# An antibody Fv against a SiaC family protein

The target was a SiaC family regulatory phosphoprotein domain-containing protein from Cytophagales.

Target sequence: MKSIFIKQTNKSPEVNFNYDTGELKITGNSLVQNSYEFYTPLLEWIDDYVRAPKAKNTKVYIKVVYFTTDASGFFIKILKRLEQLAMANHLVIIKWYYEEGDVDMRETISMFKSLVPQLNLEPIVVKEVF

Starting Fv, with heavy (HC) and light (LC) chains each numbered sequentially: VH: EVQLQQSGPELVQPGASVKISCKTSGYFFTFYKMHWVKQSHGKSLEWIGGIRLGDGETSYKQSFKDKATLTVDKSSSTAYMELNSLTSEDSAVYYCATSSFEYWGQGTLVTVSA VL: DILLTQSPAILSVSPGERVSFSCRASQSVQFFLHWFQQRINGSPRLLIEYVNALESGIPSRFSGSGSGTDFTLTINSVESEDIADYYCQQSYGPVYTFGSGTKLEIK

In silico complex, binder last:
């Protein structure tokens, strides 16, 4: 199974999903017009990963200041898959970085936590995300 | 959003072949896969196989390896399934579906006349 | 191939009742278990992914539970629009399989 890397653009995040290390990174803003097109390959990669992860632990790093409403649905789908992996006795830690004073992102992360209560989703406050 | 439009019903003779199309309104991606599913009258759903639209990589249920051939035409955004050596046991509705089974075609009825 | 056995074959309930659909796998599928609805003359419709994740637009009266070999789909309060066949499907193995199906009748 191959790792996936997608270069950041002004409208889409960088994606670095490393199969060998179990380190999954999403960095940047999601302003893409077609979230289905951008995120479907990532969901398929996640489906294959959770079936047979190579690494013992999975560490996820999310550094996103803004994403569209339809992109939020794809983030929820990713989190739900990782929640199932975590419930199968695989250590999954998700660090979601947000800026101090960004009330909207803090509340969004809190809502996501309520949807995946078995997942270790850690909000990390920082002065600047990027 | 994503729409899957299948070709119309087929009435065919035993021993013939039929080719079913599934035209997408979506995009081709390296990881995007199209699945094909059989449903005989009054029976459950049976997965036939899938094809990755980006490179044509296929997977088949063993019982369909010699029955079905999956192909894709990227220029027309159309996936195809060809069924060969048809018998009455092949009479069914055939569906195409997206990678996550989130979107399904309307189904194509194939009737093999006795 | 992984066999999915659904029971019962037919469920007949009154509107407003709670109903549960059973799906049992011949071997563990871990959490790779999904649920579909098929109304008469319709295509299958994805209801739930990965045991308990509702698809967008699916009413909250639907829920899923289970793991390994035993899975349950529940409708908390059945409505007339829920008349349909229900199928479980596994994506754990290299060959995907669907369950035998359960028909829901409202009476």
């Amino acid at each position: 199974m191959k790792s996936i890397f997608i270069k950041q653009t002004n409208k889409s995040p960088e994606v670095n999903f490393n199969y060998d290390t179990g380190e999954l990174k999403i960095t940047g803003n999601s302003l893409v017009q077609n979230s289905y097109e951008f995120y479907t390959p990532l969901l398929e990669w996640i489906d294959d990963y959770v079936r047979a992860p190579k690494a013992k632990n999975t560490k996820v790093y999310i550094k996103v200041v803004y994403f569209t409403t339809d992109a939020s649905g794809f983030f929820i789908k990713i989190l739900k898959r990782l929640e199932q992996l975590a419930m199968a006795n695989h250590l999954v830690i998700i660090k979601w970085y947000y800026e101090e004073g960004d009330v909207d992102m803090r509340e969004t992360i809190s809502m996501f936590k309520s949807l995946v209560p078995q997942l270790n989703l850690e909000p990390i406050v920082v002065k600047e995300v990027f | 959003e994503v729409q899957l439009q299948q070709s119309g019903p087929e009435l065919v003779q035993p021993g013939a072949s039929v080719k079913i199309s599934c035209k997408t309104s979506g995009y081709f991606f390296t990881f995007y896969k199209m699945h094909w599913v059989k449903q005989s009258h009054g029976k459950s759903l049976e997965w036939i196989g899938g094809i990755r639209l980006g490179d044509g990589e296929t997977s088949y249920k063993q019982s369909f390896k010699d029955k079905a051939t999956l192909t894709v035409d990227k220029s027309s955004s159309t996936a195809y399934m060809e069924l060969n050596s048809l018998t009455s046991e092949d009479s069914a509705v055939y569906y195409c579906a997206t990678s996550s089974f989130e979107y399904w075609g309307q189904g194509t009825l194939v009737t093999v006349s006795a | 191939d992984i066999l999915l056995t659904q029971s019962p074959a037919i469920l007949s309930v009154s509107p407003g009742e709670r109903v549960s659909f059973s799906c049992r796998a011949s071997q563990s599928v871990q959490f790779f278990l999904h649920w579909f609805q098929q109304r008469i003359n319709g295509s299958p419709r994805l209801l739930i992914e990965y045991v308990n994740a509702l698809e967008s637009g699916i009413p909250s009266r639907f829920s899923g539970s289970g793991s390994g070999t035993d899975f349950t789909l529940t409708i908390n309060s059945v409505e007339s629009e829920d008349i349909a066949d229900y199928y479980c499907q596994q994506s754990y193995g290299p060959v995907y399989t669907f369950g035998s199906g359960t028909k829901l009748e409202i009476k």

All structures here were computed, so every effect on binding is a prediction rather than a measurement.

## Aromatic side chains of the binding loops

LC F31W was strongly disfavored by the calculation. In the parent, the best design so far, this CDR-L1 phenylalanine lay against target V50, Q84, L85 and A88. The mutant had no reliable binding geometry, suggesting that this largely nonpolar patch could not accommodate the larger indole.

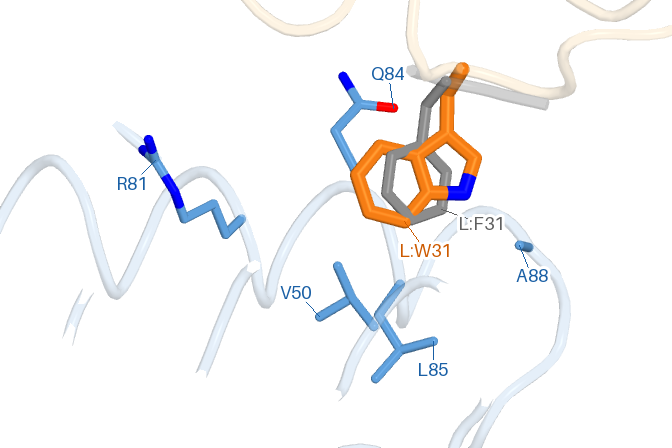
LC F31W near target V50, Q84, L85 and A88, with the old side chain gray, the new one orange and target residues blue. These views use one predicted model apiece and draw its polar contacts as dashes; the text counts only contacts that most of the models share.

HC Y32E was predicted to be severely damaging. The CDR-H1 tyrosine had rested on target Y36, while its backbone hydrogen-bonded to target E44. Glutamate removed the ring and brought negative charge toward an acidic helix, which may explain why the mutant could not be placed with confidence.

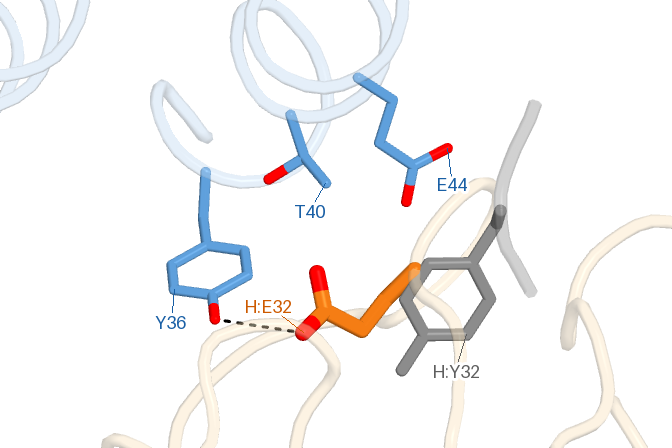
HC Y32E with target Y36, T40 and E44.

With LC Y50L, the modelled interaction got weaker. This CDR-L2 tyrosine had hydrogen-bonded to target D47, packed against D47 and R81, and reached target Q84 through a backbone hydrogen bond. Leucine offered neither a hydroxyl nor a flat ring, and the mutant's orientation was uncertain.

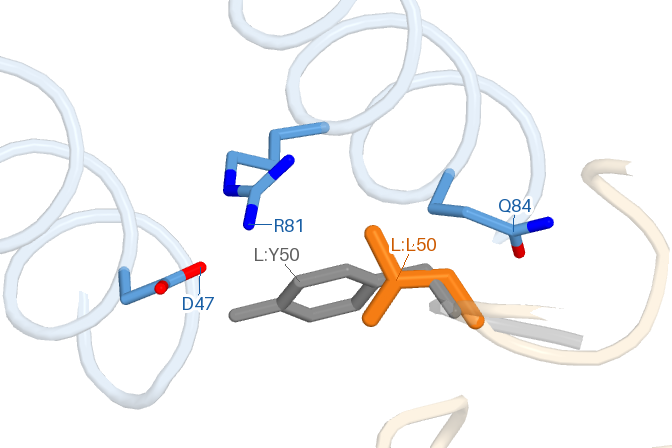
LC Y50L with target D47, R81 and Q84.

LC F32T underperformed badly in silico. The CDR-L1 phenylalanine had covered target V50 and R51, and its replacement left no trustworthy model of the complex. Threonine was probably too small to span the valine and the long arginine side chain.

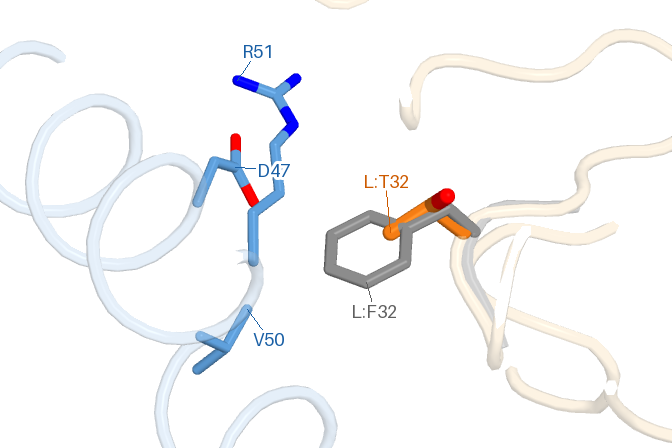
LC F32T with target D47, V50 and R51.

LC F31I was far inferior by the score. Isoleucine kept a hydrophobic group at the position facing target V50, Q84, L85 and A88, yet gave no dependable binding mode. Taken with the tryptophan result, this implied that the patch selected for the size and shape of a phenyl ring.

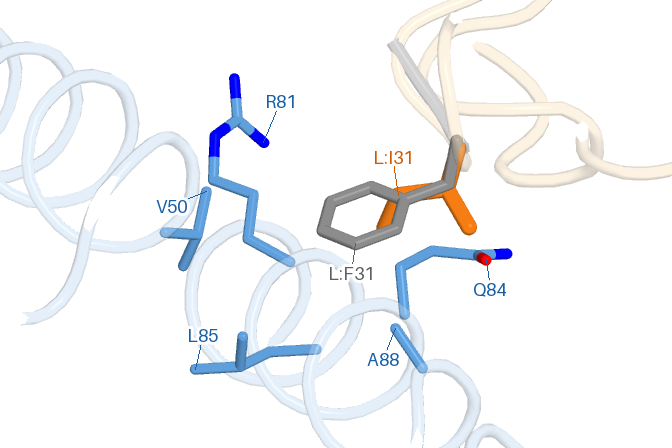
LC F31I laid onto the parent's pose, with target V50, Q84, L85 and A88.

The calculation heavily disfavored LC Y50T. Threonine retained a hydroxyl, but on a short stem that presumably could neither reach target D47 nor cover R81 as tyrosine had. No credible complex emerged.

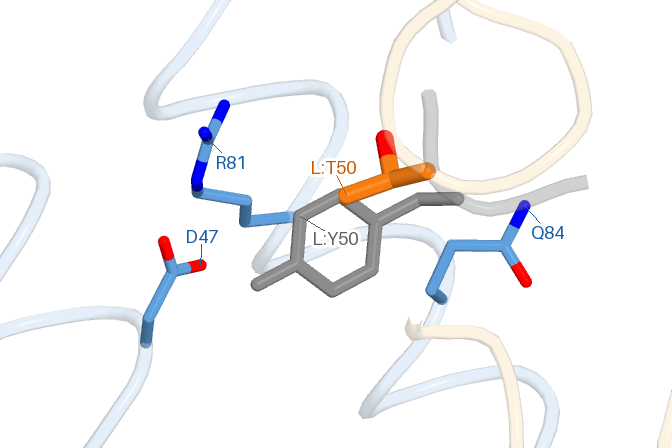
LC Y50T with target D47, R81 and Q84.

## Around target Q84, Y36 and D47

LC N52W made the modelled interaction much weaker. The CDR-L2 asparagine had formed a hydrogen bond with target Q84, a natural pairing of two amides. The mutant's placement was unresolved, perhaps because tryptophan both gave up that pairing and crowded the site.

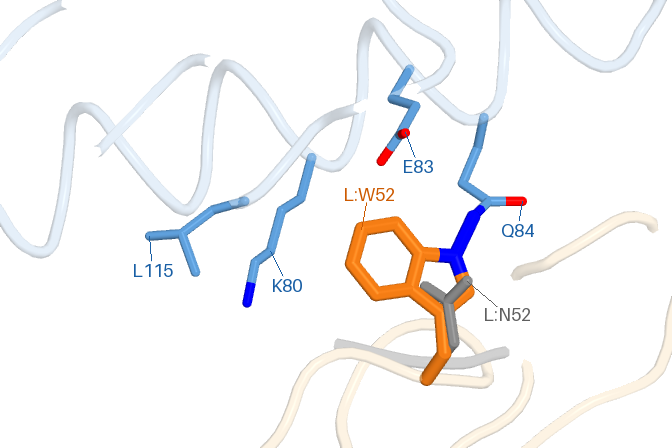
LC N52W with target K80, E83, Q84 and L115.

HC Y32H outperformed the parent in silico. Histidine kept tyrosine's packing on target Y36 and added contact with T40, although this position's backbone hydrogen bond to target E44 disappeared. Unlike glutamate, it preserved an aromatic ring without adding negative charge, and the smaller ring may have fitted the helix more closely. The mutant became the new parent.

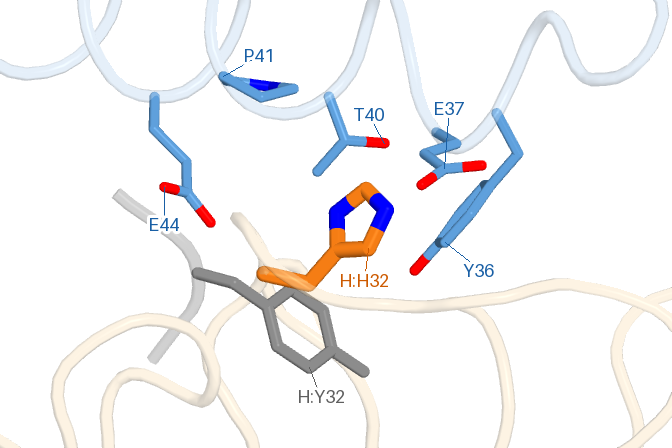
HC Y32H with target Y36, E37, T40, P41 and E44.

For LC Y50N, the predicted damage was large, and the binding mode was indeterminate. Asparagine could donate a hydrogen bond but lacked the length and surface that tyrosine had presented to target D47 and R81. The leucine, threonine and asparagine results together suggested that the site needed tyrosine's ring, its reach, or both.

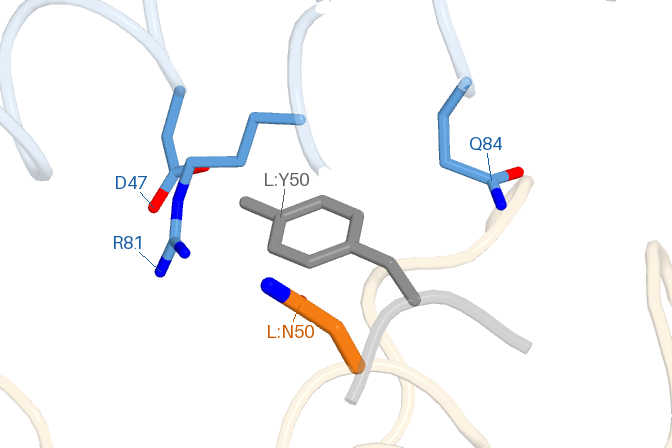
LC Y50N with target D47, R81 and Q84.

## Facing target R51 and K80

LC S91D scored far below the parent. In CDR-L3, aspartate kept serine's backbone hydrogen bond to target R51 and even added a salt bridge to it. However, LC Y92 lost its own backbone hydrogen bond to that arginine, and LC E49 lost its salt bridge with target K77. The new ion pair apparently cost more in surrounding contacts than it returned.

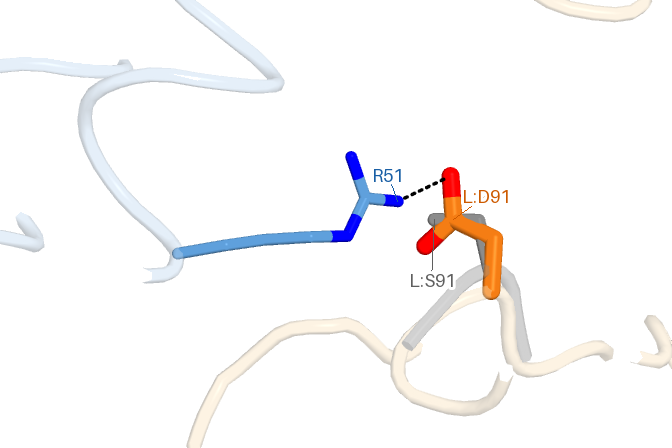
LC S91D with target R51.

LC F32Y was sharply disfavored by the calculation. It added only a hydroxyl to the ring lying on target V50 and R51, yet the complex could no longer be modelled reliably. The hydroxyl may have lacked room or a partner. Since threonine had also fared poorly, the site seemed to prefer an unsubstituted phenyl ring.

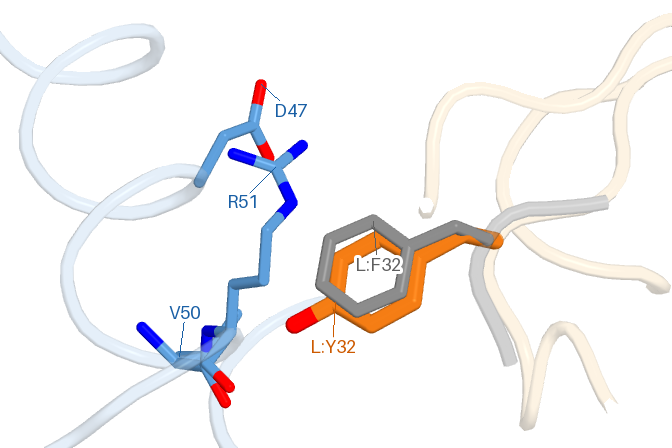
LC F32Y with target D47, V50 and R51.

LC A53D weakened the modelled interaction greatly. The CDR-L2 alanine had packed against target K80, and although aspartate might have paired with that lysine, no convincing arrangement resulted. The contacts did not settle why, but a charged group may have been a poor substitute for a closely fitted methyl.

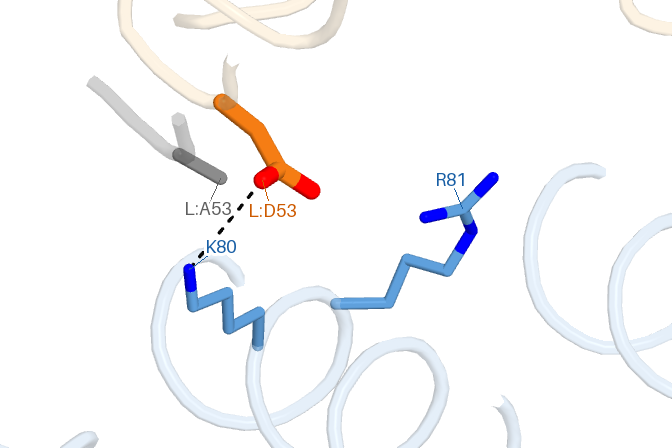
LC A53D with target K80 and R81.

## CDR-H1 and the light-chain loops

HC F28T was predicted to be advantageous. The CDR-H1 phenylalanine had only grazed target E37, whereas threonine packed against it and formed a hydrogen bond, as suits a hydroxyl beside a carboxylate. Elsewhere, HC E102 gained packing and a hydrogen bond with target Y36, and LC F31 recovered its contact with target A88, so the benefit may have been partly indirect. This change was carried forward alongside HC Y32H.

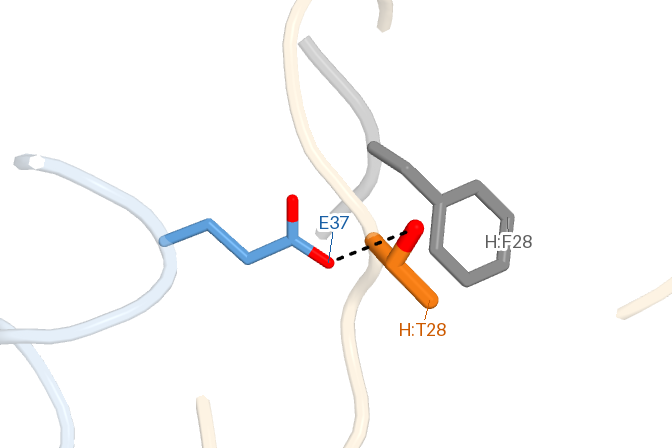
HC F28T with target E37.

LC E55Y fell far short of the parent in silico. The CDR-L2 glutamate had made a salt bridge with target K77, which neutral tyrosine could not reproduce. The mutant lacked a well-defined position on the target, consistent with a need for negative charge here.

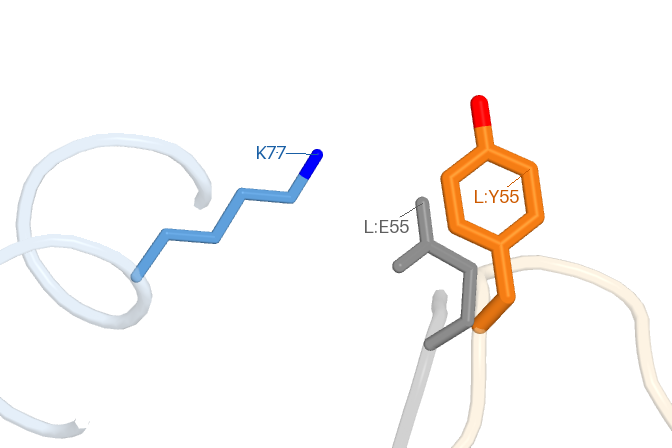
LC E55Y with target K77.

LC Q30R was superior by the score. The CDR-L1 glutamine had made no persistent contact, whereas arginine hydrogen-bonded to the backbone of target R51. Its length and several donor groups probably let it reach a main-chain carbonyl, despite the like charge on the target side chain. The parent now included this change as well.

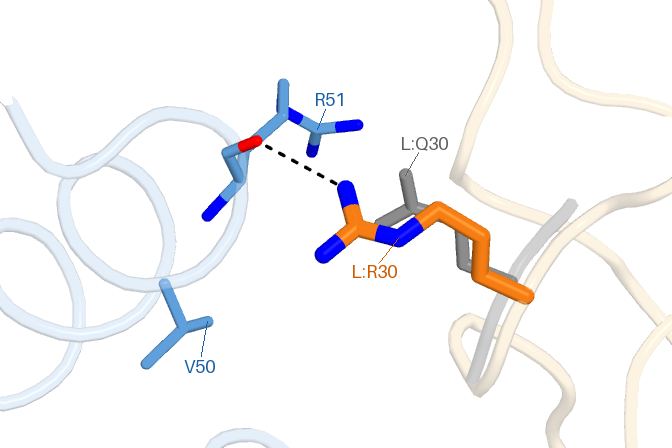
LC Q30R with target V50 and R51.

HC F31N was predicted to be tolerated, scoring about level with the parent. The CDR-H1 phenylalanine had rested on target P41, while asparagine only brushed P41 and E44. That ring therefore seemed to contribute little net benefit. The change was not kept.

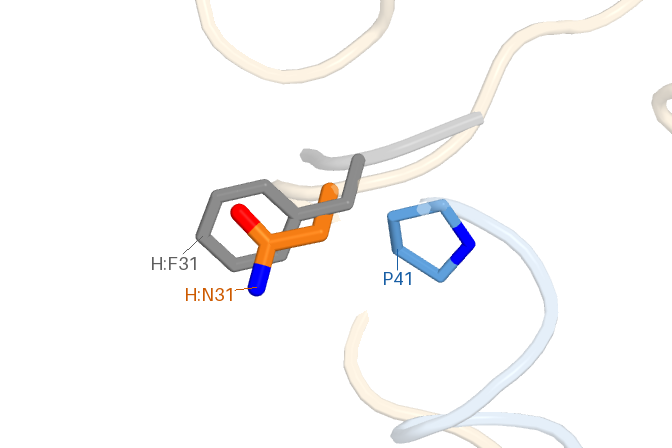
HC F31N with target P41.

## The interface as a whole

The best design combined HC F28T/Y32H with LC Q30R. It was far superior to the starting Fv by the score, and its interface was predicted with confidence.

Final sequence: VH: EVQLQQSGPELVQPGASVKISCKTSGYTFTFHKMHWVKQSHGKSLEWIGGIRLGDGETSYKQSFKDKATLTVDKSSSTAYMELNSLTSEDSAVYYCATSSFEYWGQGTLVTVSA VL: DILLTQSPAILSVSPGERVSFSCRASQSVRFFLHWFQQRINGSPRLLIEYVNALESGIPSRFSGSGSGTDFTLTINSVESEDIADYYCQQSYGPVYTFGSGTKLEIK

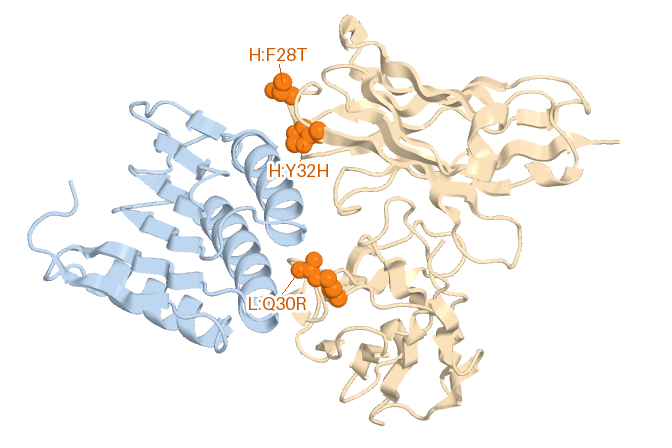
The final complex, with the target pale blue, the binder pale orange and side chains that differ from the start as orange spheres.

On the light chain, the predictions favored a closely specified set of rings: LC F31 on the target's V50, Q84, L85 and A88 patch, LC F32 over target V50 and R51, and LC Y50 against target D47 and R81. Around these, they favored an amide at LC 52 for target Q84, a small nonpolar group at LC 53 against target K80, and an acid at LC 55 for target K77. Target R51 was best served by backbone hydrogen bonds from LC S91 and Y92, with a long donor at LC 30 reaching its main chain.

On the heavy chain, the calculation preferred compact polar side chains: threonine at HC 28 for target E37, and histidine at HC 32 against target Y36 and T40. HC 31 accepted either phenylalanine or asparagine.

The predictions argued against resizing or replacing the light-chain rings, adding bulk at LC 52, removing the charge at LC 55, or placing an acid at HC 32. They also disfavored aspartate at LC 53 and LC 91, even though each faced a positively charged target residue.